# Substitutions in a minibinder against a Carnobacterium carbohydrate deacetylase

The binder covers a surface made mostly of loops on a carbohydrate deacetylase from Carnobacterium. Histidines, tyrosines and serines line this patch, with acidic side chains at several points around it. The 86-residue minibinder meets it chiefly through its third and fourth helices and the loop joining them.

Target sequence: MKLIVNADDFGLSKGVNYGIIEAHRSGIVTSTTLMVNMPGFSSAVALAKENPSLGVGIHLVLTAGQPIAENVSSLTDQKTNNFYKKEDYSEKVLVTEVEKEWEAQIQQFKQTGLSMTHIDSHHHVHMNPSLLPLVLKLAEKYQVPLRQSHHDLNTGAKIEELTPTVRHTTNFDAGFYASEATVEKLNQLLQSYQAVESLEIATHPAFIDNDLLALSSYTKKRLDELDILTSNEVKNKIASLGIERINYSQLT

Starting binder sequence: MNKKEFIEYLEKIHNLIKNAHLSKEIKKALFKNLKKIEKLYDTSIKKAIEELRKLKKNVKFASSDEDFELKVDEVAHELIEKLKKM

Predicted structure:
């Protein structure tokens, strides 16, 4: 099996950035996705350039912070200019304005000079049926892989059902999280998927800083994820199963 | 843990979902998961635990409200830990 261990939320804060770099340098993280509209953006870009073996994709955003495109008023609360929550999108959001904003986010990424390895999204918003066609269009336009859909609530289609051309892993799993962020859970995922061709596991390692505390409710458990992702037990499990760790630039 | 205590935990999770800013379709799917978990108490504690873990993952996927998803995670986890002692 080929495994991508992605650290989500690169760029959210400096504390998140340094935690992700630690999980890469000393741990099993091979891939991360960058939020271009967050306080840690400039720090993340500098760290990514110092760590060229870390694959860096774009983490498209519609649910945190503010848009970077102009004239996308359907995406935000008019008083704060903050993005609406995911739950509001079916009634308020114009897909044409989402496209404008996500194009702007991708252009911001490209201006960094980093090679964009793939696309995913914060809070999995791209898996919404009304937005999935748009993100597939963007993945085709920019010739990059897309994070595979989650199907447990029957709320999204698998990428292979919608297009023959957008690259993706065979499976995606986000079950290593919060109370399930344990060595036992991660080992169970590695064992359960060992026969599939390719797997991405989403993770959220971090060190804690004030920007993170202001921007997310998922805080202290990120330290547990960091400890687990850098542990010898998990590294030994991957080796014992003969798992090859890759990033999305290596996905065929 | 007895069945009354088990039902009290499920009622806490139900109220969190009921009050959440989620679509009617998503709430219906999550309530269906809760009904399945309730029935599994009488037939298989192991399967009830498995469905509670699935519920936590589904809530994370369905919502951008991190406070809500972490509250569900906390209540479900506490219930799982009590069920493991049975």
């Amino acid at each position: 099996m080929k495994l991508i261990v992605n650290a989500d939320d690169f760029g959210l804060s400096k504390g998140v950035n340094y935690g992700i770099i630690e999980a890469h340098r000393s741990g099993i993280v091979t891939s991360t996705t960058l939020m271009v509209n967050m306080p840690g953006f400039s720090s993340a870009v500098a760290l990514a350039k110092e760590n060229p073996s870390l694959g860096v994709g774009i983490h498209l955003v519609l649910t945190a912070g503010q848009p970077i495109a102009e004239n996308v008023s359907s995406l935000t609360d008019q008083k704060t200019n903050n993005f609406y929550k995911k739950e509001d999108y079916s009634e308020k959001v114009l897909v044409t304005e989402v496209e404008k904003e996500w194009e702007a986010q991708i252009q911001q990424f490209k201006q960094t000079g980093l090679s964009m390895t793939h696309i995913d999204s914060h809070h999995h918003v791209h898996m919404n049926p009304s937005l999935l066609p748009l993100v597939l269009k963007l993945a085709e336009k920019y010739q990059v892989p897309l994070r595979q859909s989650h199907h447990d609530l029957n709320t999204g289609a698998k990428i292979e059902e919608l297009t023959p051309t957008v690259r993706h892993t065979t499976n995606f799993d986000a079950g290593f999280y919060a109370s399930e962020a344990t060595v036992e859970k991660l080992n169970q995922l590695l064992q359960s998927y060992q026969a599939v061709e390719s797997l991405e596991i989403a993770t959220h390692p971090a060190f804690i800083d004030n920007d993170l505390l202001a921007l997310s409710s998922y805080t202290k458990k990120r330290l547990d994820e960091l400890d687990i992702l850098t542990s010898n037990e998990v590294k030994n499990k991957i080796a014992s199963l003969g798992i090859e760790r890759i990033n999305y630039s290596q996905l065929t | 843990m007895n069945k009354k205590e088990f039902i009290e935990y499920l009622e806490k999770i139900h109220n969190l979902i009921k009050n959440a800013h989620l679509s009617k379709e998503i709430k219906k799917a999550l309530f269906k998961n809760l009904k399945k978990i309730e029935k599994l108490y009488d037939t298989s504690i192991k399967k009830a635990i498995e469905e509670l873990r699935k519920l936590k993952k589904n809530v994370k996927f369905a919502s951008s409200d991190e406070d809500f998803e972490l509250k569900v995670d906390e209540v479900a986890h506490e219930l799982i830990e009590k069920l493991k002692k049975m």

All structures and binding effects described here are computed, not measured. Each mutant is compared with the parent sequence, meaning the best design up to that point.

## 1. T43→I

Under T43→I, interaction with the target is predicted to be essentially unaffected. Binder position 43 lies in helix 2, and neither threonine nor isoleucine keeps up any contact with the target. Trading a hydroxyl for more hydrocarbon presumably matters little away from the interface. The parent sequence keeps T43.

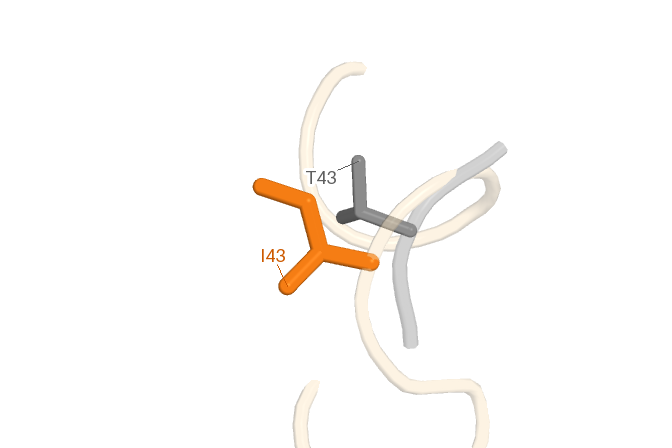
Close-up of T43→I, with the old side chain gray and the new one orange; target residues, blue in these views, are too distant to be drawn here. In every panel, a dashed line is a polar contact in that particular model; the description keeps to bonds found in a majority of the models.

## 2. I26→V

Predicted affinity after I26→V is about the same. The binder's I26, also in helix 2, only grazes target T155, and the shorter valine falls out of reach. So marginal a contact probably contributes little, and I26 stays.

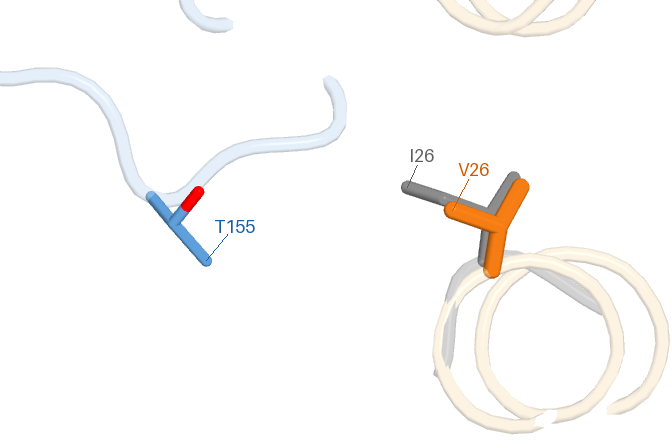
Close-up of I26→V with target T155.

## 3. E66→L

Modelled binding strength for E66→L is far lower than for the parent sequence. In helix 4, the binder's E66 hydrogen-bonds to target H123, S216 and the backbone of S217. Leucine cannot form these bonds and merely brushes the surrounding residues, while binder S64 loses its backbone hydrogen bond to target E87. The likely cost is leaving a polar site without its partner. E66 is retained.

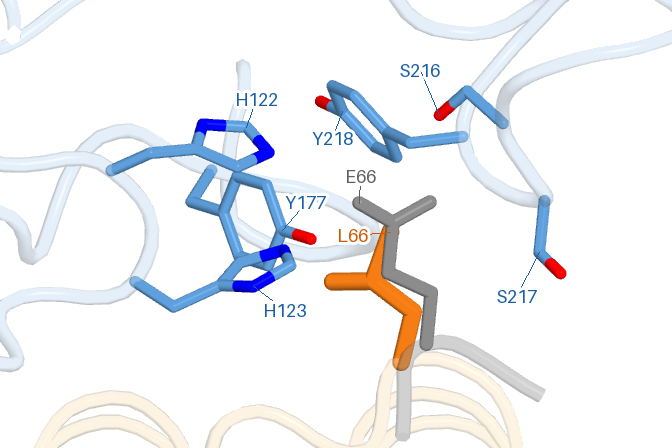
Close-up of E66→L with target H122, H123, Y177 and S216 to Y218.

## 4. R53→K

When R53→K is introduced, the predicted complex is about as tight as before. The binder's R53, in helix 3, forms a salt bridge with target E180. Lysine still rests against E180 but loses the bridge, and binder K57 slips away from target H150. Neither interaction appears essential, though the substitution offers no gain and is not kept.

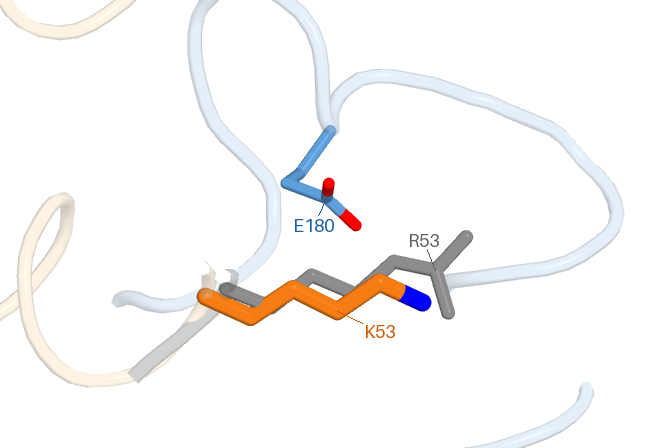
Close-up of R53→K with target E180.

## 5. K60→M

K60→M appears in the model to enhance binding. The binder's K60, in helix 3, hydrogen-bonds to target H124 and lies against Y177. Methionine gives up the hydrogen bond, stays against Y177 and also reaches target A174; binder K57 again loses touch with target H150. A flexible, uncharged chain plausibly suits this spot because it can cover the tyrosine without partly burying a charge. This mutant becomes the parent sequence.

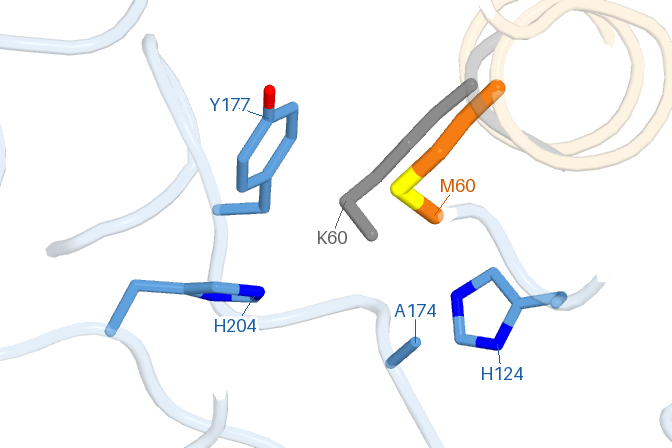
Close-up of K60→M with target H124, A174, Y177 and H204.

## 6. H21→R

With H21→R, the computed interaction is neither favoured nor disfavoured. The binder's loop residue H21 leans on target E87 and, in the starting design, hydrogen-bonds to D88. Arginine keeps the E87 contact and forms a salt bridge with D88. The charges match, but exposed ion pairs compete with water, which may explain the lack of benefit. H21 remains.

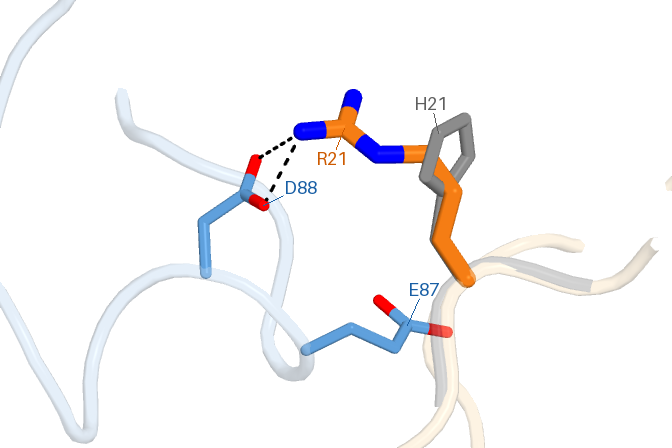
Close-up of H21→R with target E87 and D88.

## 7. S63→W

Expected affinity after S63→W is reduced. The binder's S63, in the loop between helices 3 and 4, hydrogen-bonds to target E87. Tryptophan replaces that bond with contacts to target Y89 and V125. Binder F61 and S64 also lose their hydrogen bonds to target K86, and binder K57 leaves target G175. The large ring seems to unsettle the loop by more than its new packing repays, so S63 is kept.

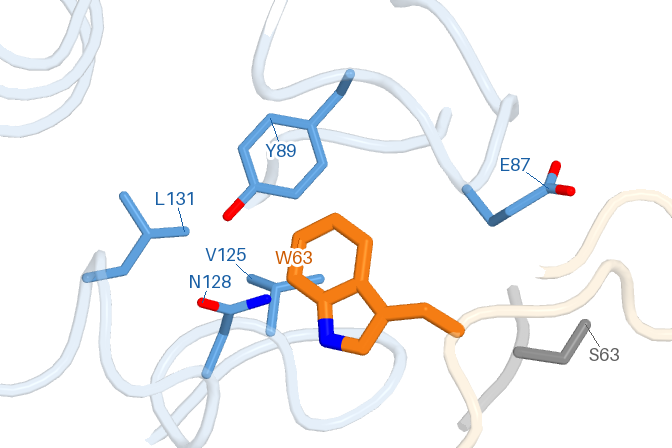
Close-up of S63→W with target E87, Y89, V125, N128 and L131.

## 8. E66→R

Binding of the E66→R mutant is predicted to be weaker than that of the parent sequence. Arginine preserves a hydrogen bond to target H123 but loses those to S216 and the S217 backbone. Polarity alone is evidently insufficient: a carboxylate accepts hydrogen bonds, whereas arginine is longer, positive and a donor. The parent sequence is unchanged.

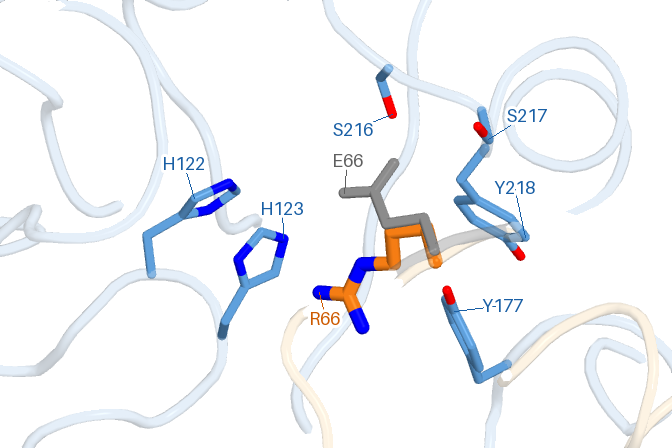
Close-up of E66→R with target H122, H123, Y177 and S216 to Y218.

## 9. D73→E

Introducing D73→E gives a weaker modelled complex. The binder's D73, in helix 4, sits against target A178 and S179 and hydrogen-bonds to both the side chain and backbone of S179. Glutamate does all of this too. The losses fall on helix 3, where binder R53 parts from target E180 and binder K56 loses its hydrogen bond to target S179. The extra methylene may alter how both helices sit against this target loop. D73 stays.

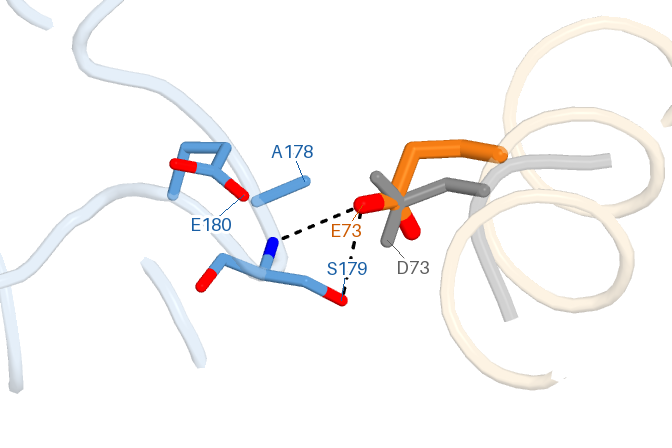
Close-up of D73→E with target A178, S179 and E180.

## 10. M60→L

The model suggests that M60→L leaves binding about where it was. Leucine in this helix 3 position keeps methionine's contact with target Y177 but does not reach A174. This implies that methionine's advantage over lysine owes more to an uncharged aliphatic chain beside Y177 than to touching A174. M60 is carried forward.

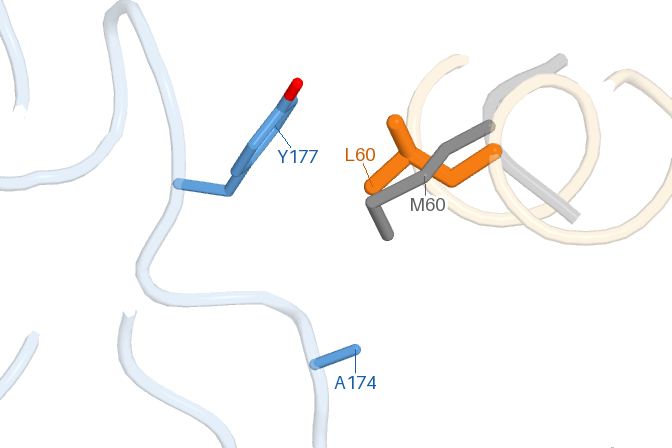
Close-up of M60→L with target A174 and Y177.

## 11. E66→Y

Under E66→Y, the predicted interaction is strongly disfavoured. Tyrosine hydrogen-bonds to target H123 and lies along S216, S217 and Y218, but does not reproduce glutamate's bonds to the serines. Elsewhere, binder S64 loses target T63 and binder L70 loses target S217, while binder K54 gains target D152. Aromatic packing appears a poor replacement for the carboxylate's hydrogen bonds, and E66 remains.

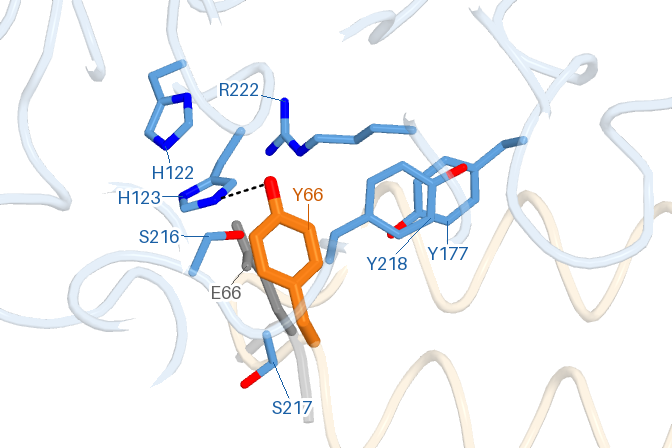
Close-up of E66→Y with target H122, H123, Y177, S216 to Y218 and R222.

## 12. K57→P

Computed affinity after K57→P is greatly reduced. From helix 3, the binder's K57 forms salt bridges with target D152 and D173 and touches G175. Proline makes no lasting contact, and binder R53 and M60 lose target E180 and A174, respectively. Proline both removes a charge facing an acidic patch and lacks the backbone NH that a helix needs; this mutant cannot separate those effects. K57 is retained.

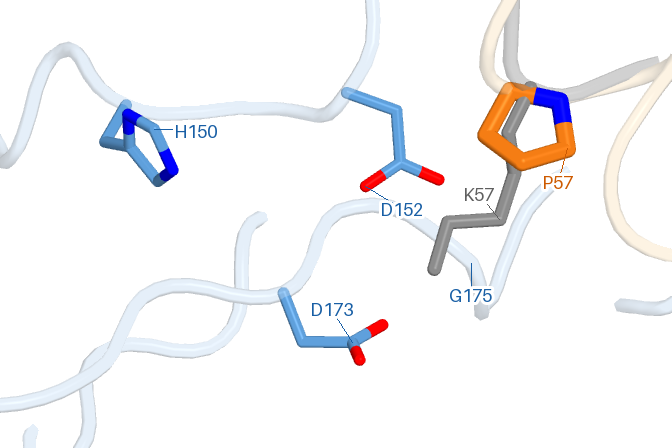
Close-up of K57→P with target H150, D152, D173 and G175.

## 13. D65→L

In the prediction, D65→L binds far more weakly than the parent sequence. The binder's D65, in the loop just before helix 4, has only a glancing contact with target E87. Leucine settles against target K85 and E87, while binder K57 loses its salt bridge to target D173 and its contact with G175. These changes do not clearly explain so large a drop. Aspartate often caps the start of a helix, so a structural role is possible. D65 stays.

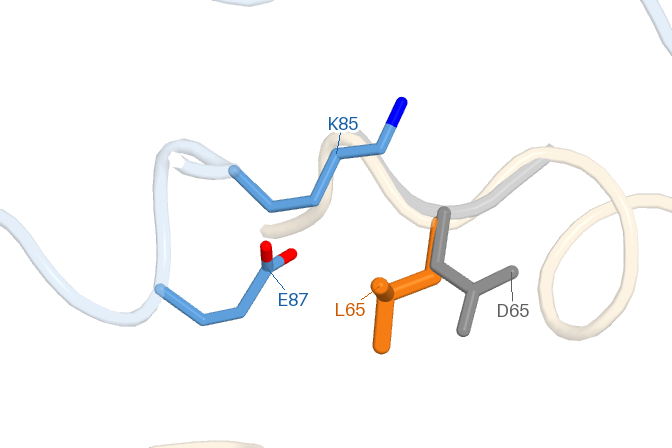
Close-up of D65→L with target K85 and E87.

## 14. M60→F

When M60→F is introduced, the complex is expected to be weaker. Phenylalanine contacts target H124 and Y177 instead of A174 and Y177, and binder E66 sits less snugly against target H123. Since leucine also misses A174 without penalty, the rigid ring's bulk and shape are the likelier problem. The parent sequence keeps M60.

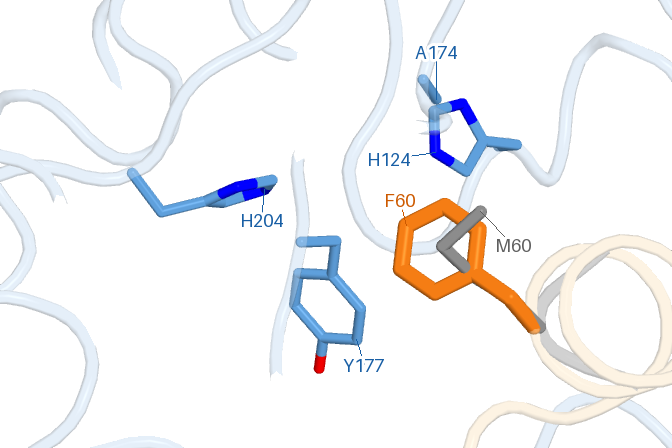
Close-up of M60→F with target H124, A174, Y177 and H204.

## 15. S64→Y

As modelled, S64→Y has little net effect on binding. The binder's loop residue S64 nestles among target T63, K86 and H123, hydrogen-bonding to E87 and the K86 backbone. Tyrosine drops these bonds, lies against target T63, E87, Y89 and V125, and hydrogen-bonds to N128.

Binder F61 loses its bond to target K86 and shifts from H150 to H151, binder K57 leaves target G175, and binder H21 gains target K86. The new contacts seem to offset the losses. The K86 bonds also vanish with S63→W, so their loss alone probably does not explain that mutant's decline. S64 is kept.

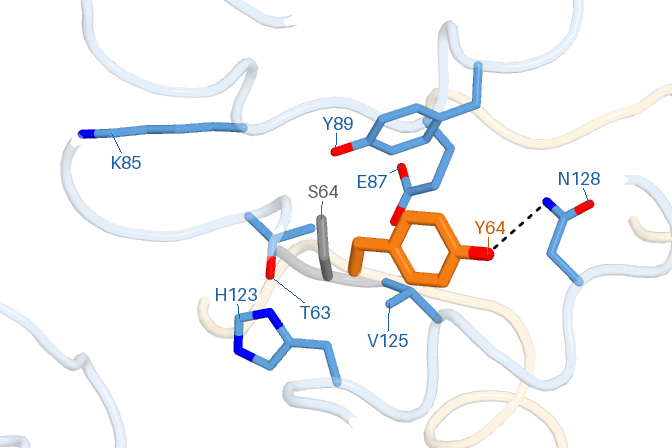
Close-up of S64→Y with target T63, K85, E87, Y89, H123, V125 and N128.

## 16. E66→K

With E66→K, the modelled interaction is heavily disfavoured. Lysine hydrogen-bonds to target Y177 and abandons H123, S216 and S217. Like leucine, arginine and tyrosine, it fails to bond with target S216 and the S217 backbone, which suggests that this site needs a well-placed acceptor such as the carboxylate. E66 is retained.

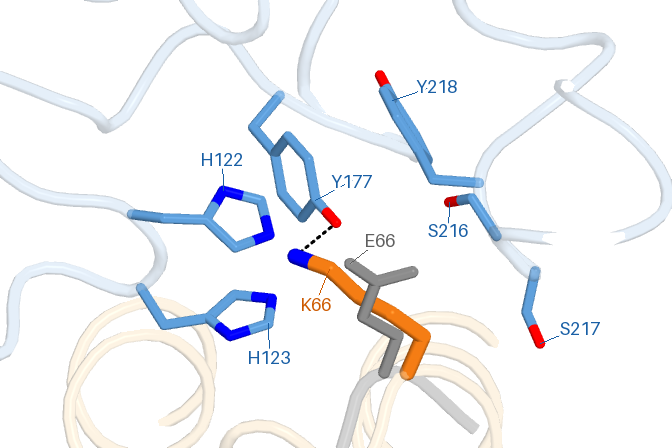
Close-up of E66→K with target H122, H123, Y177 and S216 to Y218.

## 17. E69→V

Predicted affinity after E69→V is improved. The binder's E69, in helix 4, hydrogen-bonds to target Y177, whereas valine only skims that residue. Binder F61 also moves from target H150 to H151, a shift seen without benefit in S64→Y. The contacts alone do not account for the gain. One possibility is that removing a charge near Y177 saves more in desolvation than the hydrogen bond provides. This mutant becomes the parent sequence.

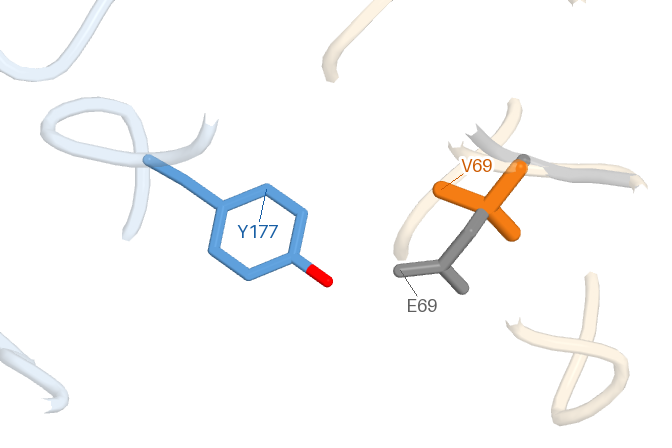
Close-up of E69→V with target Y177.

## The resulting design and what the target wants

The best design overall carries K60→M + E69→V. It is predicted to bind better than the starting design, and its interface is modelled with confidence.

Final binder sequence: MNKKEFIEYLEKIHNLIKNAHLSKEIKKALFKNLKKIEKLYDTSIKKAIEELRKLKKNVMFASSDEDFVLKVDEVAHELIEKLKKM

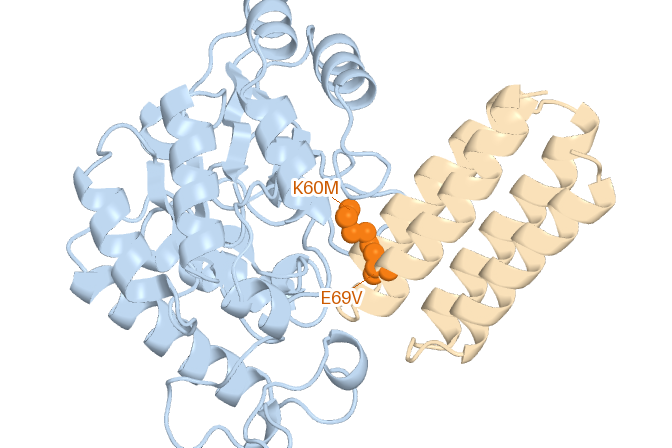
The whole final complex, with the target pale blue, the binder pale orange and the side chains that differ from the start shown as orange spheres.

The predictions favour glutamate at binder position 66, bonded to target H123, S216 and S217; every replacement tried does worse. They prefer aspartate to glutamate at 73, against target S179, and support keeping lysine at 57, facing target D173, although only proline was tried there. Binder S63 and D65 are also worth preserving in the connecting loop.

Beside target Y177, the predictions favour uncharged aliphatic side chains: methionine or leucine at binder position 60 and valine at 69. Both improvements give up a hydrogen bond while removing a charge. Binder F61, set among target H124, M127, H151, F172 and A174, and binder L70, against target Y177, S217 and Y218, supply further packing, though neither was varied. Binder positions 21, 26, 43, 53 and 64 tolerate the substitutions tried, without gain.

The predictions argue against a bulky aromatic at binder position 60 or 63, leucine at 65, proline at 57, and a positive or hydrophobic side chain at 66. They favour a design that preserves the closely fitted polar contacts and sheds charge around the target's Y177.